The target is an Activator of Hsp90 ATPase homologue 1/2-like C-terminal domain-containing protein: MANPSNNKRIDSASRVIMASPQTIYQSFINPEALVSWLPPKGMAGHIDMFDPREGGAYRVTLTYEMNHSNSGKTSENTDVAQGKFLELVPDKRIVQSVTFDSEDPEFSGEMTQKWFLETISEGTKVTIVCENVPEGIRKEDHDAGLMSTLENLAIFTE

The starting design is a 65-residue minibinder with two helices: QSSSFFSVAFLFNIFFLLMIFIYSRAARKMEKNGGKEEAEEFRESMREEIADVMRSFAERLRKRR

Predicted structure:
């Protein structure tokens, strides 16, 4: 069971986007403060840190209510995604780490997310490769989200 | 481009990953408590909620353009 192919889960998606790699790359480095309307109903998002340079850190939180089965009252919960920008190659590649603050082994560890931008005749082929994806995240759920992320990137940059 | 704004694509991606983490953790708890069918129904509902958020985000991007 413990062999190289089982030690590192890789999820990936790709899409051709009809925009220049410069335009796509800048959407990663020059963010807009849109976090206030991204969260689903009942959640509030915060950007605690965002330093988009090699070695820079980022930290995003979601605050939400959770109904406890035994209390009859909701509790406010906060969860974190954080990491570092590991490699930033203008117009070609973005690599960052991602961790979720969790005590559960199924969600622990450091995931790496890599974005590759390749110029082709129809536009830019954007590929997302996620390495060391926590085992607690079902592949089908993650893959669907990766494709939706690429679709939204295309809408934003085209 | 504006240097003071956060990346929309990066923020959406990180926000999505955080949502997936939160919902996956809840689904795994249901499975461990013997509610495998309940967990699967929850995962389907989660995907619909995320799709709704993504459509709302795409609509807002279209209006900005």
């Amino acid at each position: 069971m413990a062999n190289p192919s089982n030690n590192k889960r890789i999820d990936s998606a790709s899409r051709v986007i009809m925009a220049s790699p410069q335009t796509i790359y800048q959407s990663f480095i020059n963010p807009e403060a849109l976090v206030s309307w991204l969260p689903p109903k009942g959640m509030a998002g915060h950007i605690d840190m965002f330093d988009p340079r090699e070695g820079g850190a980022y930290r995003v939180t979601l605050t939400y209510e959770m109904n406890h089965s035994n209390s009859g009252k909701t509790s406010e919960n906060t969860d974190v995604a954080q990491g570092k920008f590991l490699e930033l190659v203008p117009d070609k590649r973005i690599v960052q780490s991602v961790t979720f603050d969790s005590e559960d082994p199924e969600f622990s560890g450091e995931m790496t997310q890599k974005w590759f931008l390749e110029t082709i005749s129809e536009g830019t082929k954007v590929t997302i490769v996620c390495e060391n994806v926590p085992e607690g995240i079902r592949k089908e759920d993650h893959d669907a989200g990766l494709m939706s992320t690429l679709e939204n990137l295309a809408i934003f940059t085209e | 481009q504006s240097s003071s704004f956060f990346s929309v694509a990066f923020l959406f991606n990180i926000f999505f990953l955080l949502m997936i983490f939160i919902y996956s953790r809840a689904a795994r708890k249901m499975e461990k408590n013997g509610g495998k069918e309940e967990a699967e129904e929850f995962r389907e509902s989660m995907r619909e909620e995320i799709a709704d958020v993504m459509r709302s985000f795409a609509e807002r991007l279209r209006k900005r353009r």

The target's site is largely hydrophobic, lined by strand residues such as Phe50, Val60, Phe85 and Trp115 and helix residues such as Leu34, Trp37 and Phe156. Its charged residues include Asp79, Glu106, Arg138 and Asp141. All structures and effects here come from a prediction model, and real binding may differ.

Each trial modifies the baseline, the best design so far. Replacements are in the binder, and the contact partners named belong to the target.

## Trial 1: F10I

F10I, in the first helix, is predicted to stabilize the complex greatly. The phenylalanine lies against the target's Phe50, Tyr58, Phe85 and Gln96, while isoleucine keeps Phe50 and Phe85 and reaches Trp115. A compact, branched side chain may fit better among these rings. This becomes the baseline.

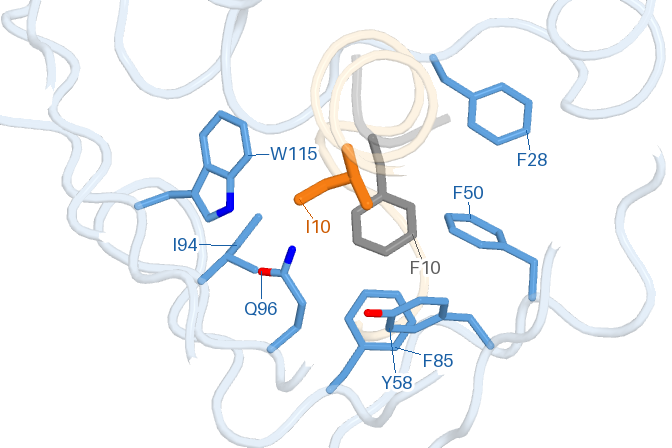
F10I near the target's Phe50, Phe85 and Trp115, with the old side chain gray, the new one orange and target residues blue. Throughout, dashed lines are the polar contacts of just the one model drawn; a bond that most other predictions lack is treated as absent in the text.

## Trial 2: F57E and R64N

Together, F57E and R64N in the second helix are predicted to destabilize the complex. The binder's Phe57 covers Leu34, Trp37, Leu38 and Asn152, of which glutamate retains only Leu38. Position 64 also loses Trp37. A charge on this hydrophobic patch is plausibly costly, though the replacements are not separated. Neither is kept.

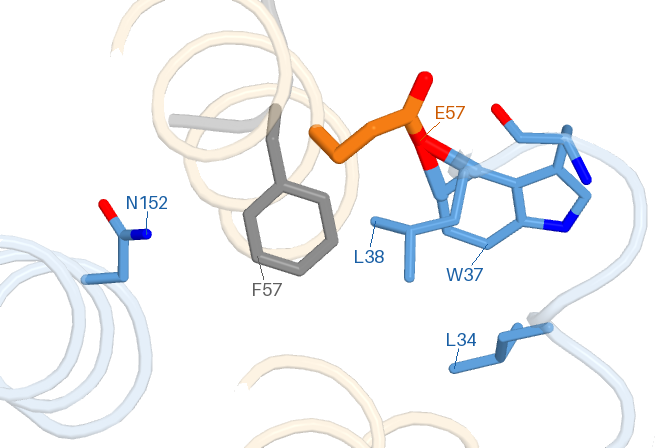
F57E with the target's Leu34, Trp37, Leu38 and Asn152.

## Trial 3: S3F

With S3F in the N-terminal loop, the model expects a less stable complex. Serine only grazes Pro52, whereas phenylalanine meets Pro31 and Phe50 and forms backbone hydrogen bonds with Phe28 and Ile29. However, the binder's Phe5 leaves Tyr25, Pro52 and Phe85, which may outweigh the gain. Serine stays.

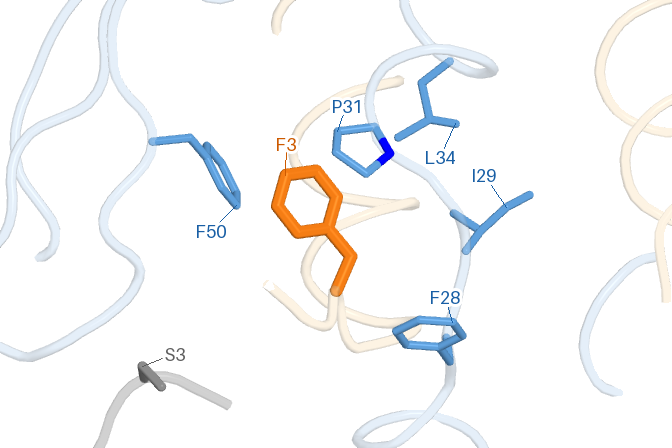
S3F near the target's Phe28, Ile29, Pro31 and Phe50, with the old binder overlaid on the new pose.

## Trial 4: S2N

S2N leaves predicted stability essentially unchanged. The serine in this loop merely brushes Pro52, and asparagine finds no lasting partner, so little seems at stake. The baseline stands.

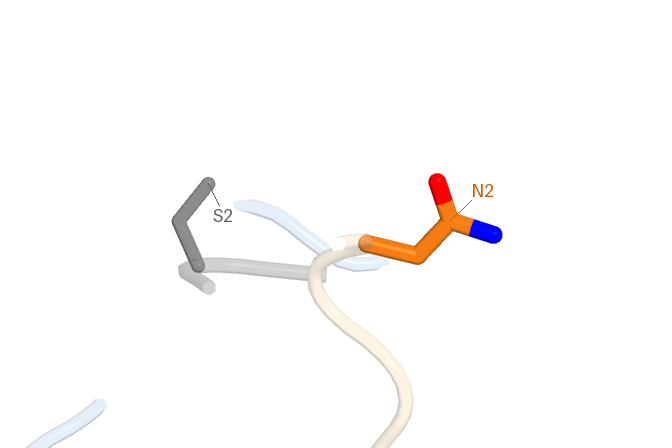
S2N, with the old binder overlaid on the new pose and no target residue close enough to draw.

## Trial 5: F6I and F12Q

The first-helix pair F6I and F12Q is predicted to stabilize the complex. Isoleucine keeps the phenylalanine's packing with Ile24, Tyr25, Ile94, Trp115 and Leu117, loses Leu153, and moves the backbone hydrogen bonding from Tyr25 and Ser27 to Ile24. Glutamine gives up Ser148 and Thr149, stays against Leu38, and uses its amide to hydrogen-bond with Asn152.

The binder's Ser3 also gains backbone hydrogen bonds to Phe28 and Ile29, and packs on Pro31. This trial cannot divide the credit, and both replacements enter the baseline.

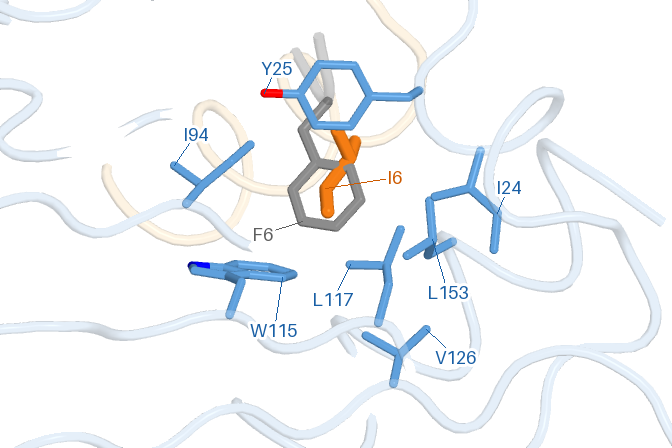
F6I among the target's Ile24, Tyr25, Ile94, Trp115 and Leu117.

## Trial 6: S4L and R65Y

S4L and R65Y, in opposite terminal loops, bring a large predicted destabilization. Position 4 moves from Tyr25 to Phe156. The arginine's contact with Phe28 and hydrogen bond to the Glu158 backbone disappear, and tyrosine finds no stable substitute. The binder's Ser3 also loses its backbone bonds, suggesting that both ends are disturbed. The pair is dropped.

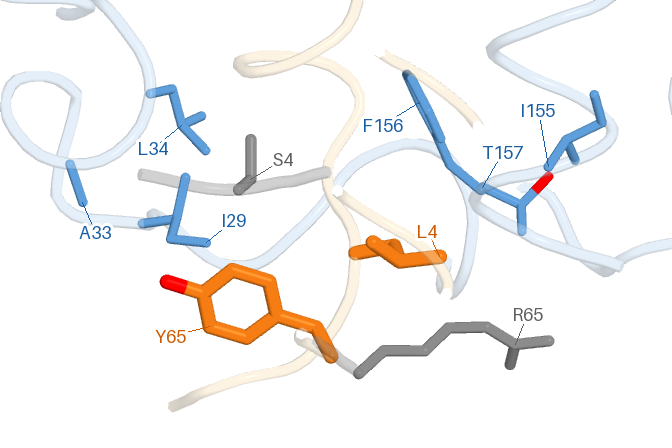
S4L and R65Y with the target's Ile29, Ile155 and Phe156, the old binder overlaid on the new pose.

## Trial 7: V53S

On its own, V53S is predicted to destabilize the complex strongly. This second-helix valine rests on Pro39 and Pro40, and serine exchanges that packing for a hydrogen bond to the Leu38 backbone. The nonpolar proline rings probably favor a hydrophobic neighbor, although the binder's Ser3 comes loose here too. Valine remains.

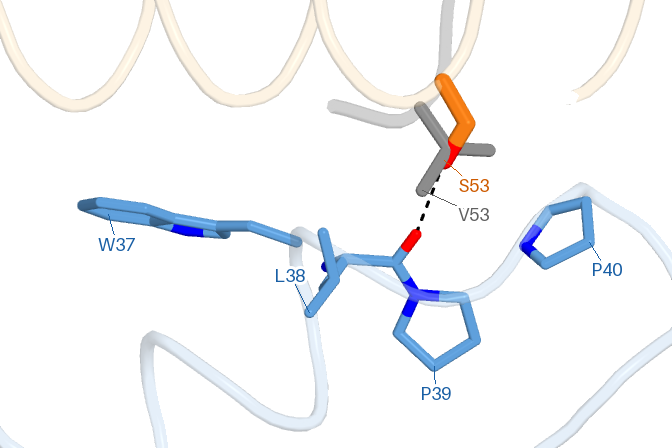
V53S beside the target's Leu38, Pro39 and Pro40.

## Trial 8: L18Y

L18Y, in the first helix, lowers predicted stability. Leucine nestles against Val60, Thr61, Leu62, Asp79, Val80 and Ala81. Tyrosine leaves Val60, Thr61 and Asp79, extends to Val98 and Phe100, and hydrogen-bonds to the Thr99 backbone. The pocket seems better matched to leucine's size and shape, and leucine is retained.

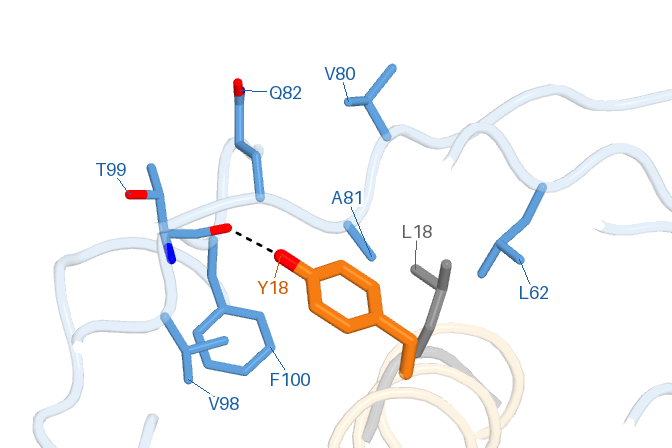
L18Y with the target's Leu62, Ala81, Val98, Thr99 and Phe100.

## Trial 9: S4Q and M54L

Combining S4Q and M54L is predicted to destabilize the complex. Loop position 4 shifts from Tyr25 to Ser27. In the second helix, leucine preserves methionine's contact with Ser148 and backbone hydrogen bond to Asn152, but trades Thr149 packing for Asn152. Both trials at position 4 lose Tyr25, though neither isolates its cost. The baseline is unchanged.

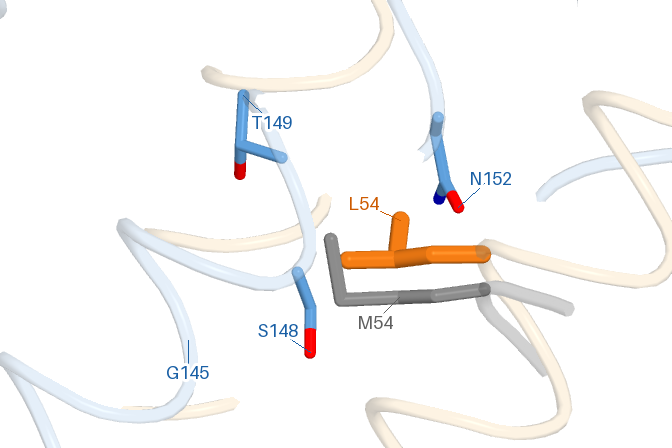
M54L near the target's Ser148, Thr149 and Asn152.

## Trial 10: I14F and R64L

For I14F with R64L, the prediction is a much less stable complex. In the first helix, isoleucine touches Tyr58, while phenylalanine also reaches Phe50, Val60, Phe85 and Gln96. Position 64 switches from Ile29 to Trp37, and the binder's Ser3 loses its hold. The added ring may crowd the site, but this trial alone cannot assign the loss. The pair is discarded.

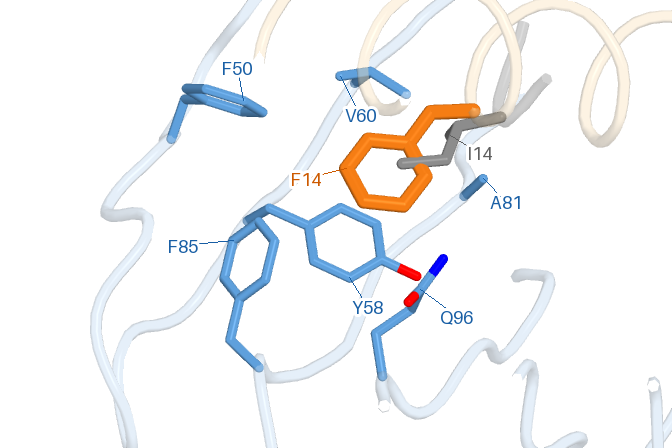
I14F among the target's Phe50, Tyr58, Val60, Phe85 and Gln96.

## Trial 11: F21K and I22L

F21K and I22L, neighbors in the first helix, have little net effect on predicted stability. Lysine keeps the phenylalanine's contacts with Phe100 and Phe107, and turns packing on Asp79 and Ser102 into a salt bridge and a hydrogen bond, respectively. Leucine holds Met43 and Tyr64 but releases Leu62 and Asp79. Polar gains may offset lost packing. Neither is adopted.

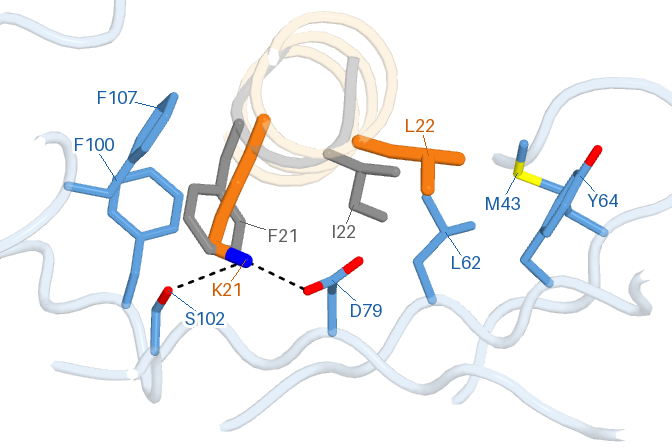
F21K and I22L with the target's Met43, Tyr64, Asp79, Ser102 and Phe107.

## Trial 12: R64L

R64L alone is predicted to be about neutral for the complex. Arginine's contact with Ile29 gives way to leucine's with Trp37, apparently an even exchange. This points to I14F as the main liability in trial 10. The baseline keeps arginine.

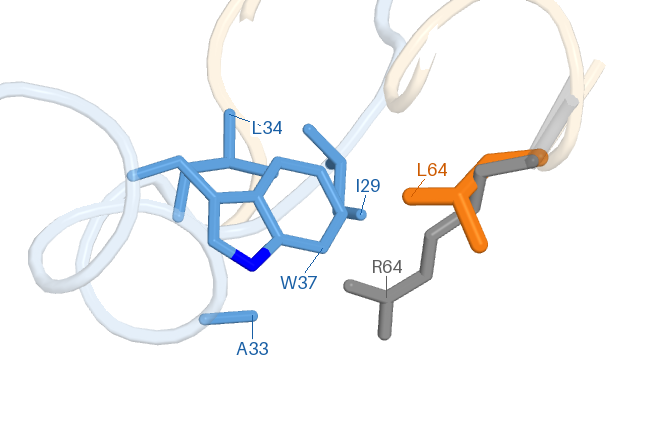
R64L near the target's Ile29 and Trp37.

## Trial 13: S3N and L18K

S3N plus L18K is predicted to destabilize the complex severely. Asparagine forfeits serine's backbone bonds to Phe28 and Ile29, and only skims Pro52. Lysine gains a salt bridge with Asp79 and a hydrogen bond to the Val80 backbone, but leaves Val60 and Thr61, as tyrosine did. Burying a charge here may be costly, though either replacement could be responsible. Both are set aside.

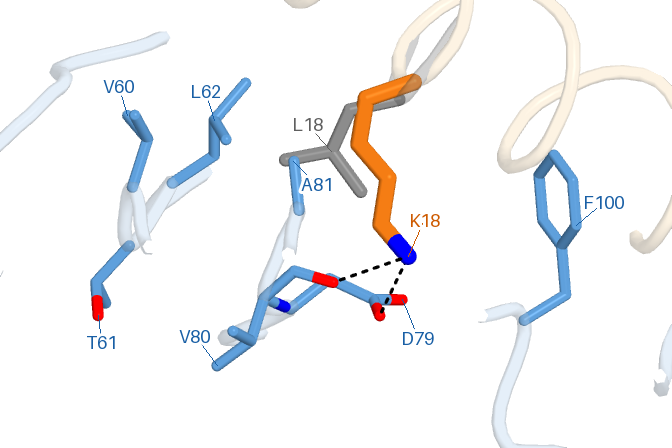
L18K with the target's Val60, Thr61, Asp79 and Val80.

## Trial 14: L11F and E40I

The model expects L11F with E40I to destabilize the complex. In the first helix, phenylalanine retains Ile47 and Phe50 but swaps Leu38 for Pro31 and Leu34. In the second, isoleucine cannot replace glutamate's salt bridge with Arg138 and has no consistent partner. Either the bulk or the missing charge could matter, and neither replacement is kept.

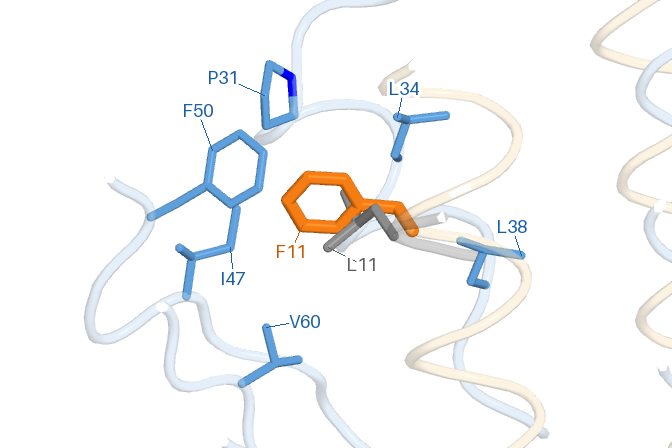
L11F among the target's Pro31, Leu34, Leu38, Ile47 and Phe50.

## Trial 15: E49Y and F57Y

E49Y and F57Y, both in the second helix, reduce predicted stability. Glutamate packs on Pro40, which its replacement hardly reaches. At 57, tyrosine keeps Trp37 and Leu38 and hydrogen-bonds to the Leu38 backbone, but loses Leu34 and Phe156. As with glutamate at 57, a polar group may suit this patch poorly. The baseline holds.

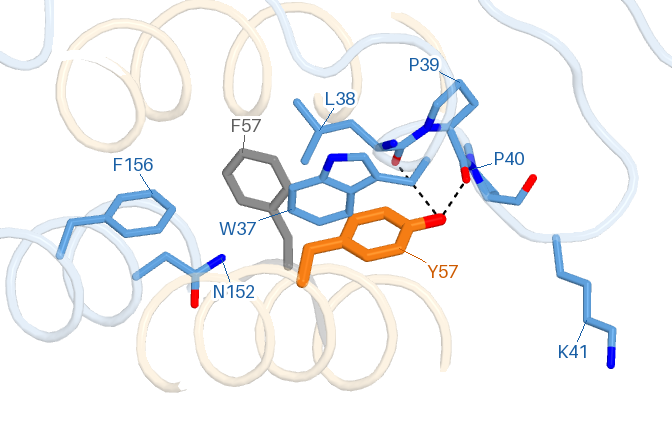
F57Y with the target's Trp37, Leu38 and Phe156.

## Trial 16: R64A and R65Q

Making R64A and R65Q at the C-terminus is predicted to destabilize the complex. Alanine loses Ile29 and scarcely meets Trp37. Glutamine only brushes Phe156, giving up Phe28 and the hydrogen bond to the Glu158 backbone. As in trial 6, losing that bond may loosen the binder's end. Both arginines stay.

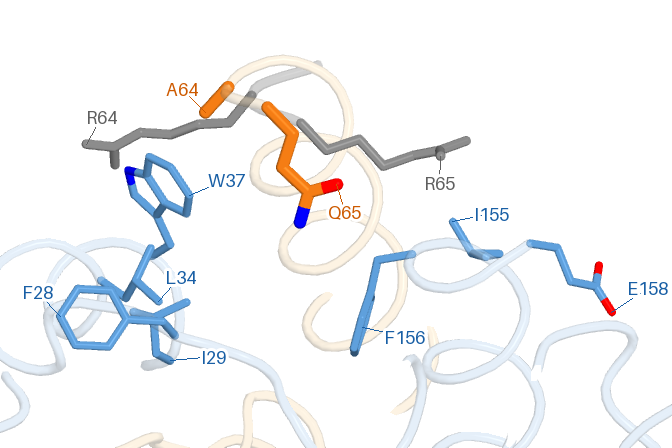
R64A and R65Q near the target's Phe28, Ile29, Trp37, Phe156 and Glu158.

## Trial 17: L61I and R64L

Pairing L61I with R64L in the second helix is predicted to stabilize the complex. Isoleucine touches the same Phe28, Leu34, Trp37 and Phe156 as leucine, while position 64 moves from Ile29 onto Phe28 and Trp37. Because R64L alone is neutral, the gain likely needs L61I, by itself or in combination. Its unchanged partners do not reveal why. Both join the baseline.

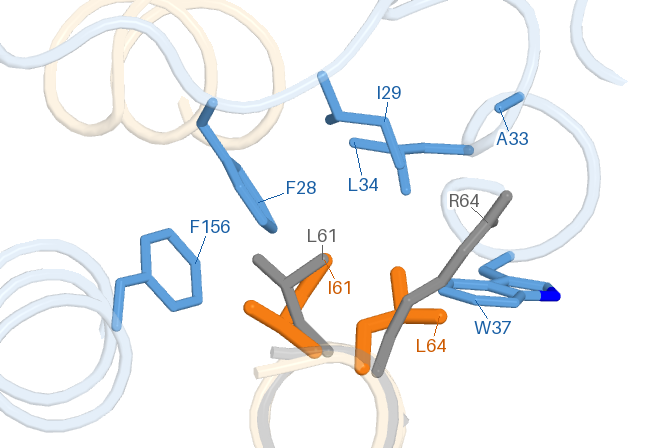
L61I and R64L with the target's Phe28, Leu34, Trp37 and Phe156.

## Trial 18: I6F

I6F restores the original residue and is predicted to destabilize the complex. The ring reaches Leu117 and Leu153 but loses isoleucine's packing and backbone bond with Ile24, and the binder's Ser3 loses its backbone bonds. This suggests that F6I contributed in trial 5, perhaps by letting the N-terminus settle. Isoleucine stays.

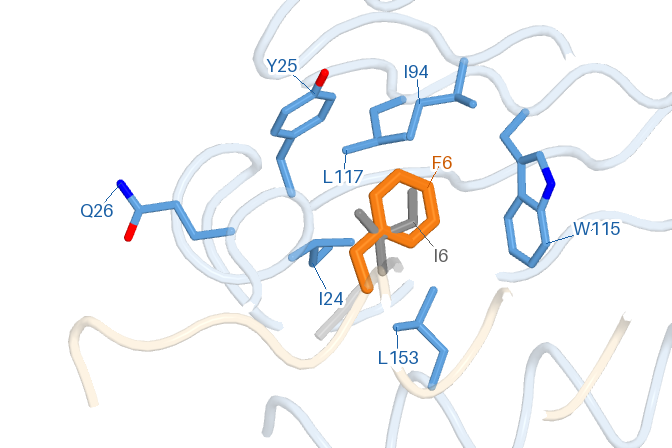
I6F among the target's Ile24, Tyr25, Trp115, Leu117 and Leu153.

## What the target favors

The best design, from trial 17, carries F6I, F10I, F12Q, L61I and R64L: QSSSFISVAILQNIFFLLMIFIYSRAARKMEKNGGKEEAEEFRESMREEIADVMRSFAERIRKLR

Its complex is predicted to be far more stable than the starting one, with a confidently modelled interface.

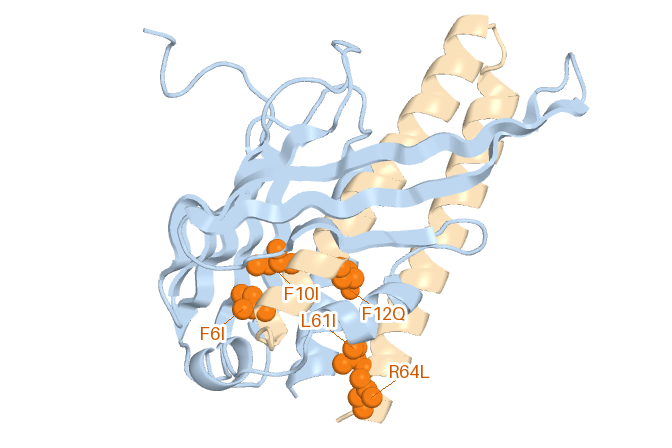
The final complex, with the target pale blue, the binder pale orange and side chains that differ from the start as orange spheres.

In the binder's first helix, the predictions favor aliphatic side chains: isoleucine at 6 and 10 against the target's Ile94 and Trp115, isoleucine at 14 against Tyr58, and leucine at 18 against Val60. Aromatic rings at these positions fare worse. Glutamine at 12 can pair with Asn152, though its own benefit is untested.

In the second helix, they favor valine at 53 against the target's Pro39 and Pro40, with phenylalanine at 57 and isoleucine at 61 on Leu34, Trp37 and Phe156, and leucine alongside at 64. With less certainty, they support keeping the binder's Ser3 and Ser4, its Glu40 opposite Arg138, and its Arg65 near the Glu158 backbone.

Above all, the predictions discourage trading snug hydrophobic packing for extra bulk or a polar contact, since new hydrogen bonds at positions 18, 53 and 57 all accompany less stable modelled complexes.